Designing an antibody Fv against a cupin protein

The target is a Cupin type-2 domain-containing protein from Halobacteria.

Target sequence: MGYRAVDVDSVEPEPDRPCECRKLSDPGELDAAAINRFRAAPGEQLPLAYHYHETQQEAFYVLDGTLAVETPDRTYEVPADDLFVVDPESPQRAYNPEDADAPVTVLAIGTPPAAGDAVAYDPDDE

Starting Fv, with heavy (H:) and light (L:) chains each numbered sequentially: VH: EVQLVESGGGLVQPGRSLRLSCTASGFIFRRFWMSWVRQAPGKGLEWVAEIKKKSEDYHTEYAESVKGRFTISRDDSKSIVYLQMNSLRTEDTALYYCTRKKFSVDPGLTTIAQMLDVWGKGTTVTVSS VL: DIQMTQSPSSVSASVGDRVTITCRASQSISNFLNWYQQKPGKAPKLLIYAASSLYSGVPSRFSGSGSGTDFTLTISSLQPEDFASYFCQQSYSSPLTFGGGTKVEME

Modelled complex:
């Protein structure tokens, strides 16, 4: 039986990411899911690259702004207070368009947490 | 289940040829680079060859010790990787592993990571007079 | 070619011991360093990638550290299933090269 409160603003951002990323699962000792908070300025992207997860289901809850998500079939626009769900084996690249007039803030949730699960994707491999 | 299964090993005389096959299952084969790694009896691991994806024109690279003698190739429709070994030498005697190379982009990484994340059980090649 | 020098070549240890294995690259490889475990008669298995990232399904008693030229694999409390050979491998440039291996064996 136990409880942990995490002051997210006190969690150090990950260095050298394409946008601000705070990993929240370890500070909270949360084992069941990977939870990250992203904040992307116009033109920034959340991931290192276009990718898919082999086993993890991922969800993006948009806290502020509008998130663009590039997929092989189309680009989705996800406004604040909406949820975007990505199944395993589904390539995507979440980003804030260069012509956006504000940052986007996103809570990314992935289950199960799985290191090495995100695989770089090349659209030309189709 | 992700699997790699090697076959085609055997006993051959120096100067002869042998072709190894590696059958892949449980993943989208065309999306990955494939490699061969060998291990001589009682020795460490030696990378032998790799082949890239169709989008990279199936570009190949070889260890200097096998260059000009070995050819890696792949058939994406059958999910098979081949290693054609010509002009075999006694020092080519080893257990040959087929491996998958993964490019990982986990959220915590600062750079794209490369790893050999899936290995077969290997097939033995013995080159002896 | 980037040479990977691994030490020690063997370690005699008991269950519960802390085991440290080092790997040195002949030039900077940033964090492009992987660790593999190989049990007798089995294929290598990935333990750690990007110098310090623990691959999914690998016990937390394994950890990796280092960047540049000097890297370390640590087993915090050796278990019976950890008696095996361990290999580092650089993924910075072709040809990919492995360290010579470290055999961890029962004292």
């Amino acid at each position: 039986m136990g409880y942990r409160a995490v002051d997210v603003d006190s969690v150090e951002p990950e260095p050298d990411r394409p946008c601000e990323c705070r990993k929240l699962s370890d500070p909270g000792e949360l084992d069941a899911a990977a939870i990250n908070r992203f904040r992307a300025a116009p033109g920034e992207q959340l991931p290192l690259a276009y990718h898919y997860h082999e086993t993890q289901q991922e969800a993006f809850y948009v806290l502020d702004g509008t998130l663009a998500v590039e997929t092989p079939d189309r680009t989705y626009e996800v406004p604040a207070d909406d949820l975007f769900v990505v199944d395993p084996e589904s390539p995507q690249r979440a980003y804030n368009p260069e012509d956006a007039d504000a940052p986007v803030t996103v809570l990314a949730i992935g289950t199960p947490p799985a290191a090495g699960d995100a695989v770089a994707y090349d659209p030309d491999d189709e | 289940e992700v699997q790699l299964v090697e076959s085609g090993g055997g006993l051959v005389q120096p100067g002869r040829s042998l072709r190894l096959s590696c059958t892949a299952s449980g993943f989208i084969f065309r999306r990955f680079w494939m490699s061969w790694v060998r291990q001589a009896p009682g020795k460490g691991l030696e990378w032998v060859a790799e082949i890239k994806k169709k989008s990279e024109d199936y570009h190949t690279e070889y260890a200097e010790s096998v260059k000009g003698r070995f050819t890696i190739s792949r058939d994406d429709s059958k999910s098979i990787v081949y290693l054609q070994m010509n002009s075999l030498r006694t020092e080519d005697t080893a257990l040959y592993y087929c491996t998958r190379k993964k490019f990982s982009v986990d959220p915590g990484l600062t750079t794209i990571a490369q790893m050999l994340d899936v290995w077969g059980k290997g097939t033995t090649v013995t080159v002896s007079s | 070619d980037i040479q990977m020098t691994q030490s020690p070549s063997s370690v005699s240890a008991s269950v519960g011991d802390r085991v440290t294995i080092t790997c040195r690259a002949s030039q900077s490889i940033s964090n492009f360093l992987n660790w593999y475990q190989q049990k007798p008669g089995k294929a290598p298995k990935l333990l750690i990638y990007a110098a310090s990232s623990l691959y999914s399904g690998v016990p937390s008693r394994f950890s990796g550290s280092g960047s540049g030229t000097d890297f370390t694999l640590t087993i915090s409390s050796l278990q019976p299933e950890d008696f095996a050979s361990y290999f580092c491998q650089q993924s910075y440039s072709s040809p990919l090269t492995f360290g010579g291996g470290t055999k961890v064996e029962m004292e």

All structures and binding effects here are computed predictions, and experiments might show something different.

Design 1 combines H:V105M and L:Y49D. In CDR-H3, H:V105 nestles against target L48, H51, A118 and A120 and pairs its backbone with that of A118. Framework residue L:Y49 covers target A115 and G116 and hydrogen-bonds to the G116 backbone. How would you characterise the impact on the bound state?

Result: The bound state is predicted to be greatly destabilised, and no reliable pose emerges. Methionine may crowd the valine's site, or aspartate may be a poor substitute for an aromatic ring, but the effects cannot be separated.

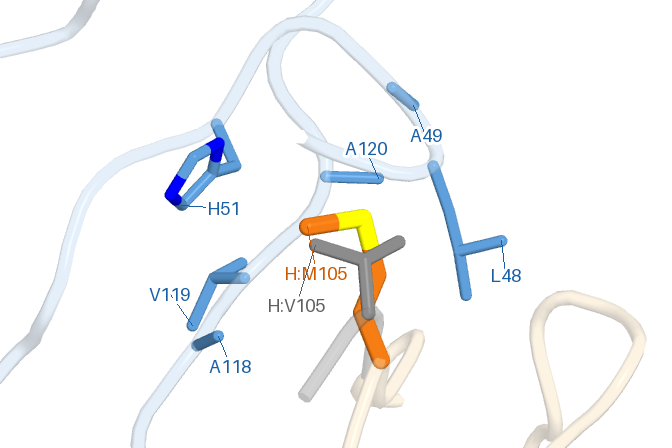
H:V105M near target L48, H51, A118 and A120, with the old side chain gray, the new one orange and target residues blue. Dashes in these pictures mark polar contacts in a single prediction; a bond that most other predictions lack is treated as absent in the text.

Design 2 makes H:V105W alone, replacing the same valine between target L48, H51, A118 and A120. True or false: the Fv no longer binds as well as the working design, still the starting sequence.

Result: True, it is predicted to bind less well. Tryptophan keeps those neighbours and adds target A49, but its backbone bond to A118 disappears, as do the bonds from H:D106 to target G116 and A118. The bulky ring probably shifts the loop, costing more than the new contacts repay.

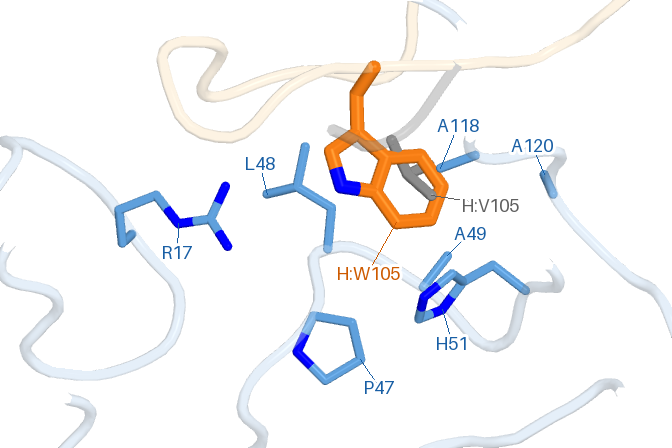
H:V105W among target L48, A49, H51, A118 and A120.

Design 3 makes H:T110S in CDR-H3, where the threonine rests against target D16. Can this replacement be regarded as beneficial for engagement of the target?

Result: Yes, it is predicted to be beneficial, and H:T110S enters the working design. Serine still touches target D16, so the contacts do not explain why losing a methyl group helps.

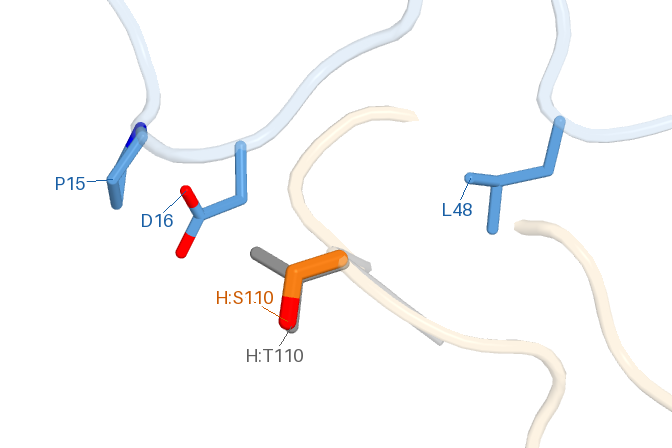
H:T110S beside target P15, D16 and L48.

Design 4 pairs H:F103E with H:D106I in CDR-H3. H:F103 shares a backbone hydrogen bond with target A120. H:D106 bonds to the backbone of target G116 and A118, and through its own backbone to target R17. Would this be a step backward?

Result: Yes, predicted binding worsens sharply, and the Fv cannot be placed with confidence. Isoleucine has no side-chain hydrogen bonds to offer, and glutamate brings negative charge to an acidic target. Either could be responsible.

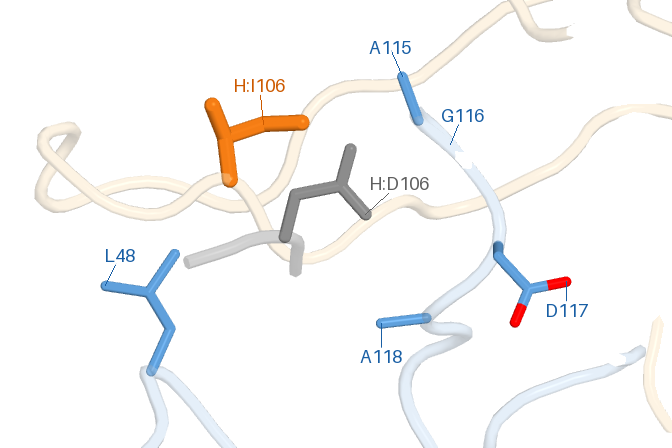
H:D106I laid onto the earlier design's pose, near target A115, G116, D117 and A118.

Design 5 combines H:K53R and H:F103K. In CDR-H2, H:K53 lies against target D125 and forms a salt bridge with it, while H:F103 holds target A120 backbone to backbone. How is binding affected?

Result: Negatively, in the prediction. Both new residues keep the old contacts. Nearby, H:K54 and H:S55 gain backbone bonds to target D125, and H:S55 exchanges its hydrogen bond to target D122 for simple contact. None of this clearly explains the loss.

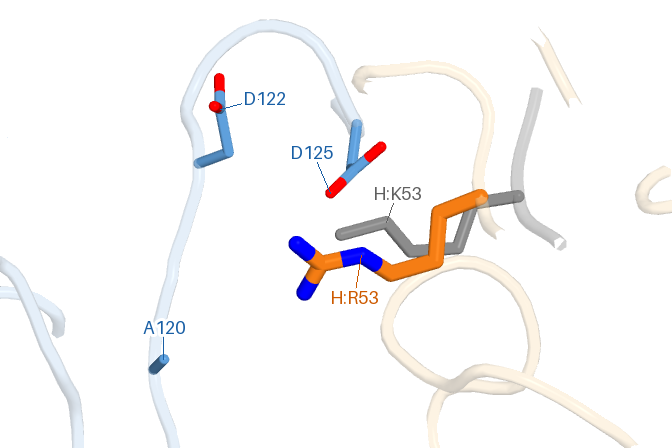
H:K53R near target A120, D122 and D125.

Design 6 makes H:F103L alone, at the residue whose backbone meets target A120. In which direction does it push binding?

Result: Nowhere; predicted binding stays about level, and the working design is unchanged. Leucine keeps the backbone bond, suggesting that the aromatic ring is dispensable. The H:K54 and H:S55 shifts of design 5 recur, so they are unlikely to explain that design's loss.

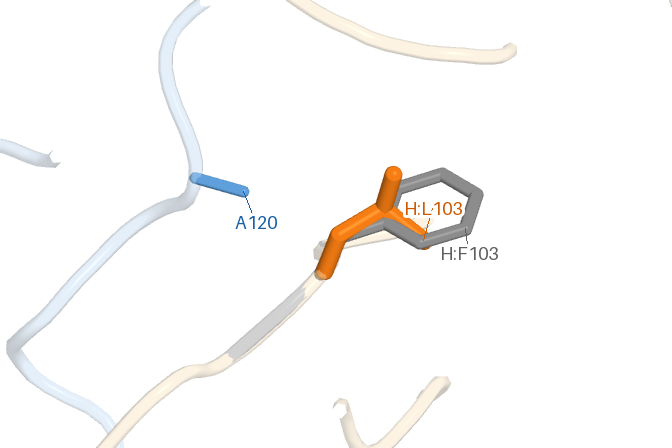
H:F103L beside target A120.

Design 7 joins H:F103L to H:S104N. These CDR-H3 neighbours hydrogen-bond to the target backbone, H:F103 at A120 and H:S104 at A118. How would you describe the impact on the bound state?

Result: The modelled bound state is stabilised, and both replacements are carried forward. Both bonds survive, and asparagine also touches target G116 and bonds to its backbone. The CDR-H2 shifts return, while H:S55 leaves target D124 and H:D106 loses its bond to target R17. Since H:F103L alone is neutral, the gain probably comes from asparagine reaching G116 while still holding A118.

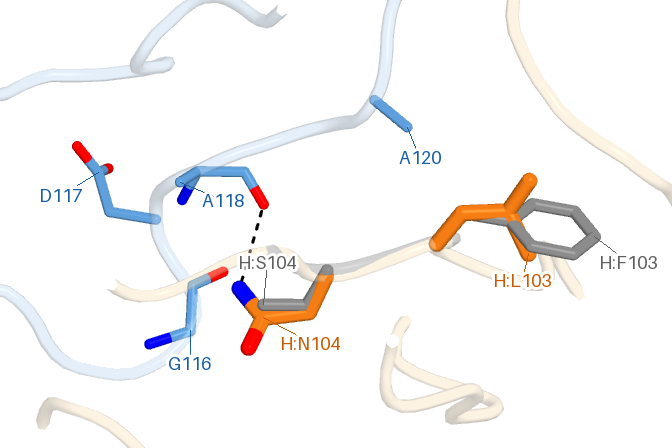
H:S104N and H:F103L along target G116, D117, A118 and A120.

Design 8 combines H:N104Y and H:S110M. H:N104 spans target G116 and A118, and H:S110 touches target D16. True or false: the Fv no longer binds as well as the working design.

Result: True, it is predicted to bind far less well, with no trustworthy pose. Both replacements enlarge small polar residues close to the target, so crowding at either is plausible.

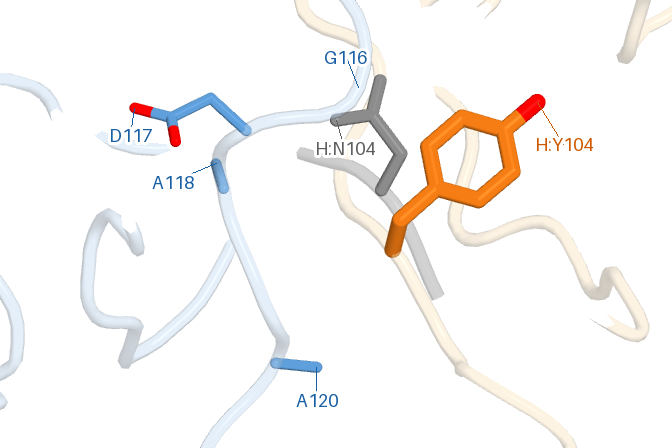
H:N104Y near target G116, D117, A118 and A120.

Design 9 pairs H:R31D with H:D106Y. In CDR-H1, H:R31 leans on target Y52 and Y121 and forms a salt bridge with E126. H:D106 touches target A115 and G116 and bonds to the backbone of G116, D117 and A118. Can this pair be regarded as beneficial?

Result: No, it is predicted to be highly detrimental, and the complex is too uncertain to read. Charge reversal near target E126 could be repulsive, and tyrosine is unlikely to reproduce aspartate's compact set of bonds. Neither effect is isolated.

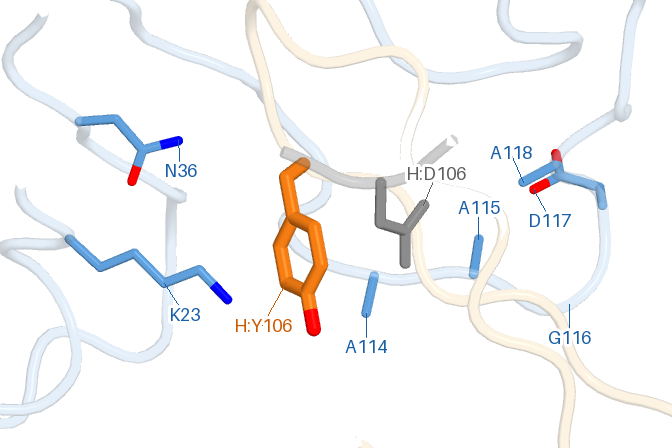
H:D106Y near target K23, N36 and A114 through A118.

Design 10 makes H:N104Q, lengthening by one methylene the amide side chain at target G116 and A118. Would this be a step backward for the binder?

Result: Yes, computed binding worsens greatly. Glutamine keeps its hold on target G116 but loses the bond to A118. H:D106 also parts from target A115, and L:S56 from target A114. Serine and asparagine both keep the A118 bond, so glutamine appears too long for this spot.

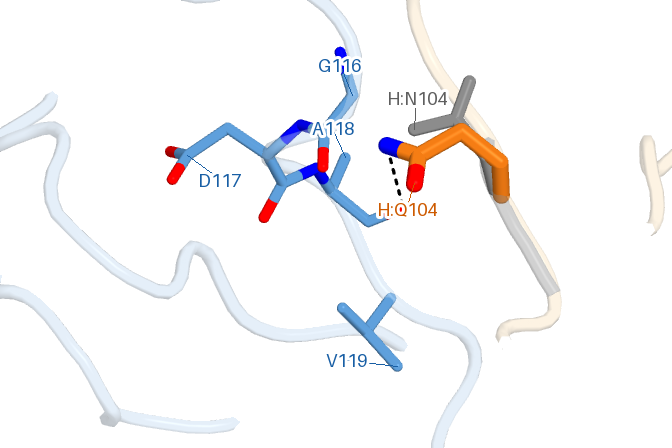
H:N104Q beside target G116, D117, A118 and V119.

Design 11 makes H:K53R alone, at the lysine that forms a salt bridge with target D125. How is binding affected?

Result: It isn't, really, according to the prediction, and lysine stays. Arginine preserves the bridge and adds a bond to the target A120 backbone, while H:D106 loses contact with target A115. Either positive residue seems to serve. This makes H:F103K the likelier cause of the loss in design 5, although the working design has since changed.

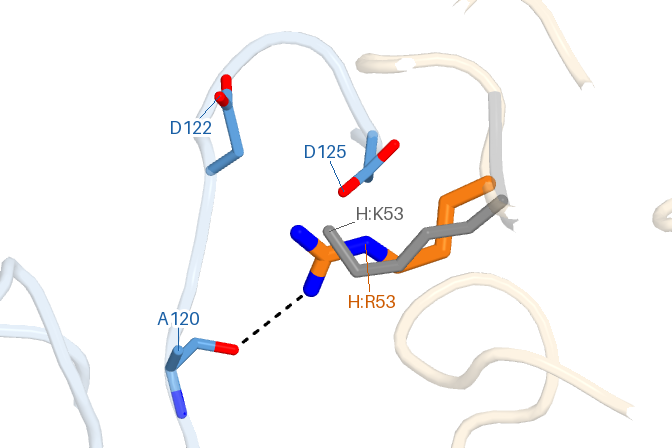
H:K53R with target A120, D122 and D125.

Design 12 makes H:R31T, replacing the arginine that lies against target Y52 and Y121 and pairs with E126. In which direction does this push binding?

Result: Upward, in the prediction, and H:R31T joins the working design. Threonine gives up the salt bridge and target Y121, but touches Y52 and hydrogen-bonds to it. H:I28 now reaches target Y52 and E89, and H:K54 bonds to the target E126 backbone. Bonds to the target backbone are lost from H:R30 to D125, H:N104 to G116 and H:D106 to A118. The shorter side chain may let CDR-H1 settle around Y52, outweighing those losses.

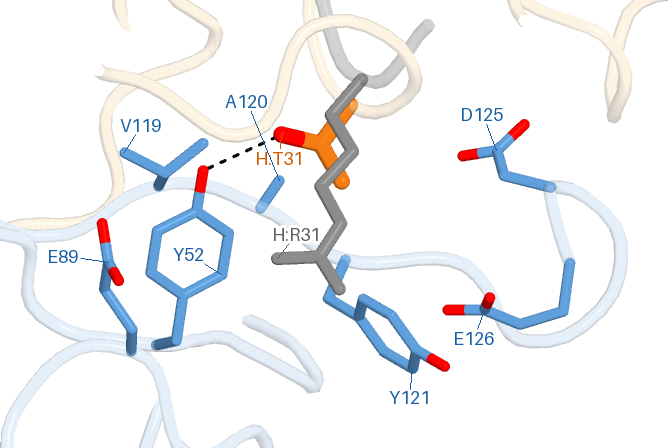
H:R31T near target Y52, E89, Y121 and E126.

Design 13 combines H:N104S and H:I112W in CDR-H3. H:N104 touches target G116 and bonds to the A118 backbone, whereas H:I112 only grazes target L48. How would you characterise the effect on the bound state?

Result: It is predicted to be strongly destabilised. Serine keeps the bond to target A118 but loses G116. Tryptophan presses on target A49 and A120, and H:V105 loses target L48. Undoing the asparagine probably costs something, and the large ring may disturb the valine's site, but their shares are unknown.

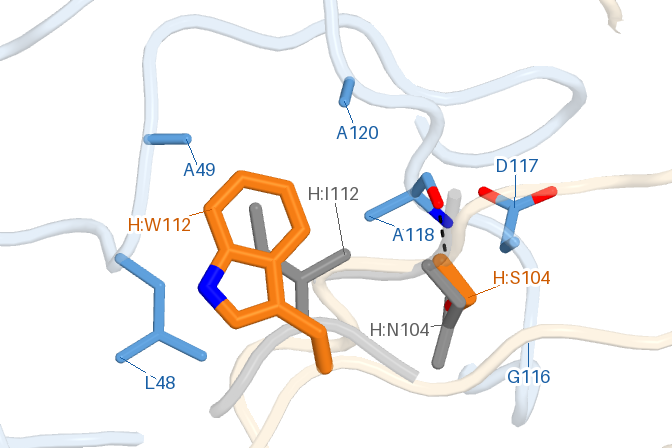
H:N104S and H:I112W near target L48, A49, G116, A118 and A120.

Design 14 pairs H:T31L with H:S110Y. H:T31 touches and hydrogen-bonds to target Y52, and H:S110 sits against target D16. True or false: the Fv now falls short of the working design.

Result: True, predicted binding is much weaker, and no dependable pose is found. Leucine lacks threonine's hydroxyl, and tyrosine may be too large beside target D16. As in design 8, a second replacement obscures the cost of enlarging H:S110.

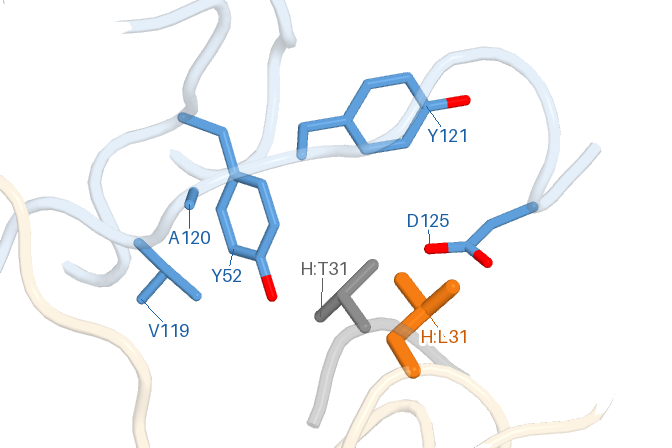
H:T31L near target Y52, V119 and Y121.

Design 15 makes H:K54E in CDR-H2. The lysine touches target D125, bonds to it through its own backbone, and also bonds to the backbone of target E126. Can this replacement be regarded as beneficial?

Result: No, it is predicted to be severely detrimental, leaving the binding pose uncertain. The target ends in D124, D125 and E126, so repulsion between glutamate and this acidic tail is the likely reason.

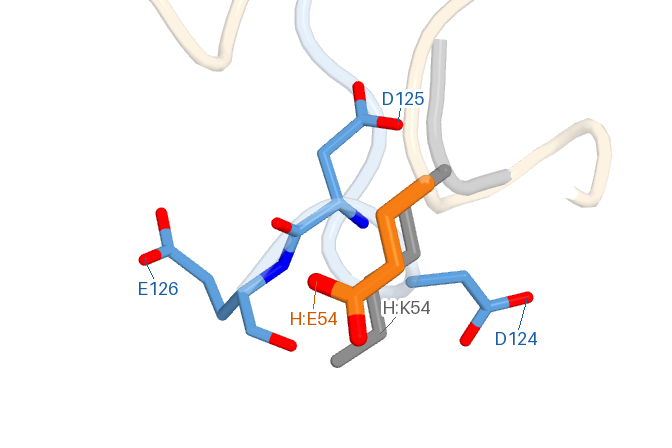
H:K54E laid onto the earlier design's pose, beside target D124, D125 and E126.

Design 16 makes H:I28L in CDR-H1, where isoleucine rests on target Y52 and E89. Would this be a step backward?

Result: No, the prediction is more like standing still, and isoleucine stays. Leucine touches the same target residues, suggesting that either branching pattern fits.

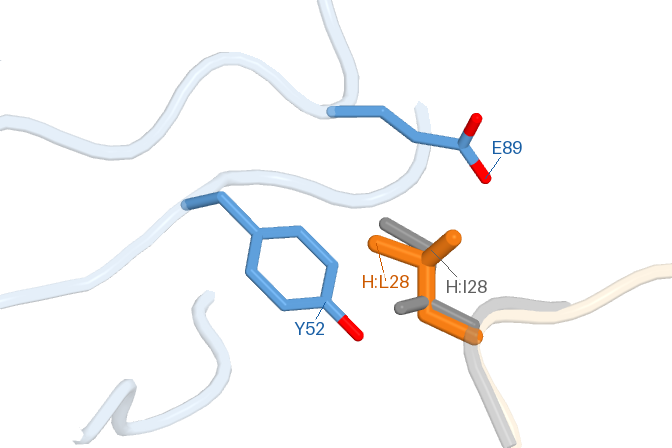
H:I28L beside target Y52 and E89.

The best overall is design 12, which carries H:R31T, H:F103L, H:S104N and H:T110S. It has a confidently modelled interface and is predicted to bind far better than the starting Fv.

Final sequence: VH: EVQLVESGGGLVQPGRSLRLSCTASGFIFRTFWMSWVRQAPGKGLEWVAEIKKKSEDYHTEYAESVKGRFTISRDDSKSIVYLQMNSLRTEDTALYYCTRKKLNVDPGLSTIAQMLDVWGKGTTVTVSS VL: DIQMTQSPSSVSASVGDRVTITCRASQSISNFLNWYQQKPGKAPKLLIYAASSLYSGVPSRFSGSGSGTDFTLTISSLQPEDFASYFCQQSYSSPLTFGGGTKVEME

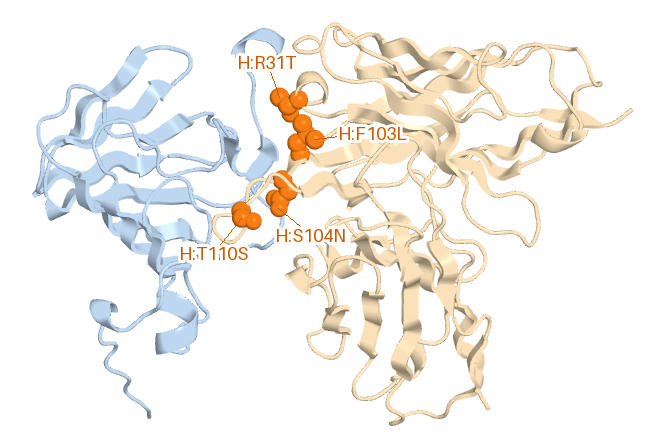
The whole final complex, with the target pale blue, the binder pale orange and side chains that differ from the start as orange spheres.

The predictions favour a CDR-H3 that follows the target backbone from G116 to A120 with compact side chains: asparagine at H:104, valine at H:105 and, further along beside target D16, serine at H:110. Phenylalanine and leucine both suit H:103. H:D106 and L:Y49 also bond to this stretch and seem worth keeping, although neither is tested alone. In CDR-H1, the predictions favour threonine at H:31 against target Y52, supported by isoleucine or leucine at H:28. The target's acidic tail appears best met by positive charge, with lysine or arginine at H:53 and lysine at H:54.

The clearest things to avoid are glutamate at H:54, glutamine at H:104 and tryptophan at H:105. Charge at H:103 and bulk at H:110 or H:112 are also suspect, though only from paired replacements. Against this target, added side-chain contact is not expected to pay if it disturbs the close fit of CDR-H3.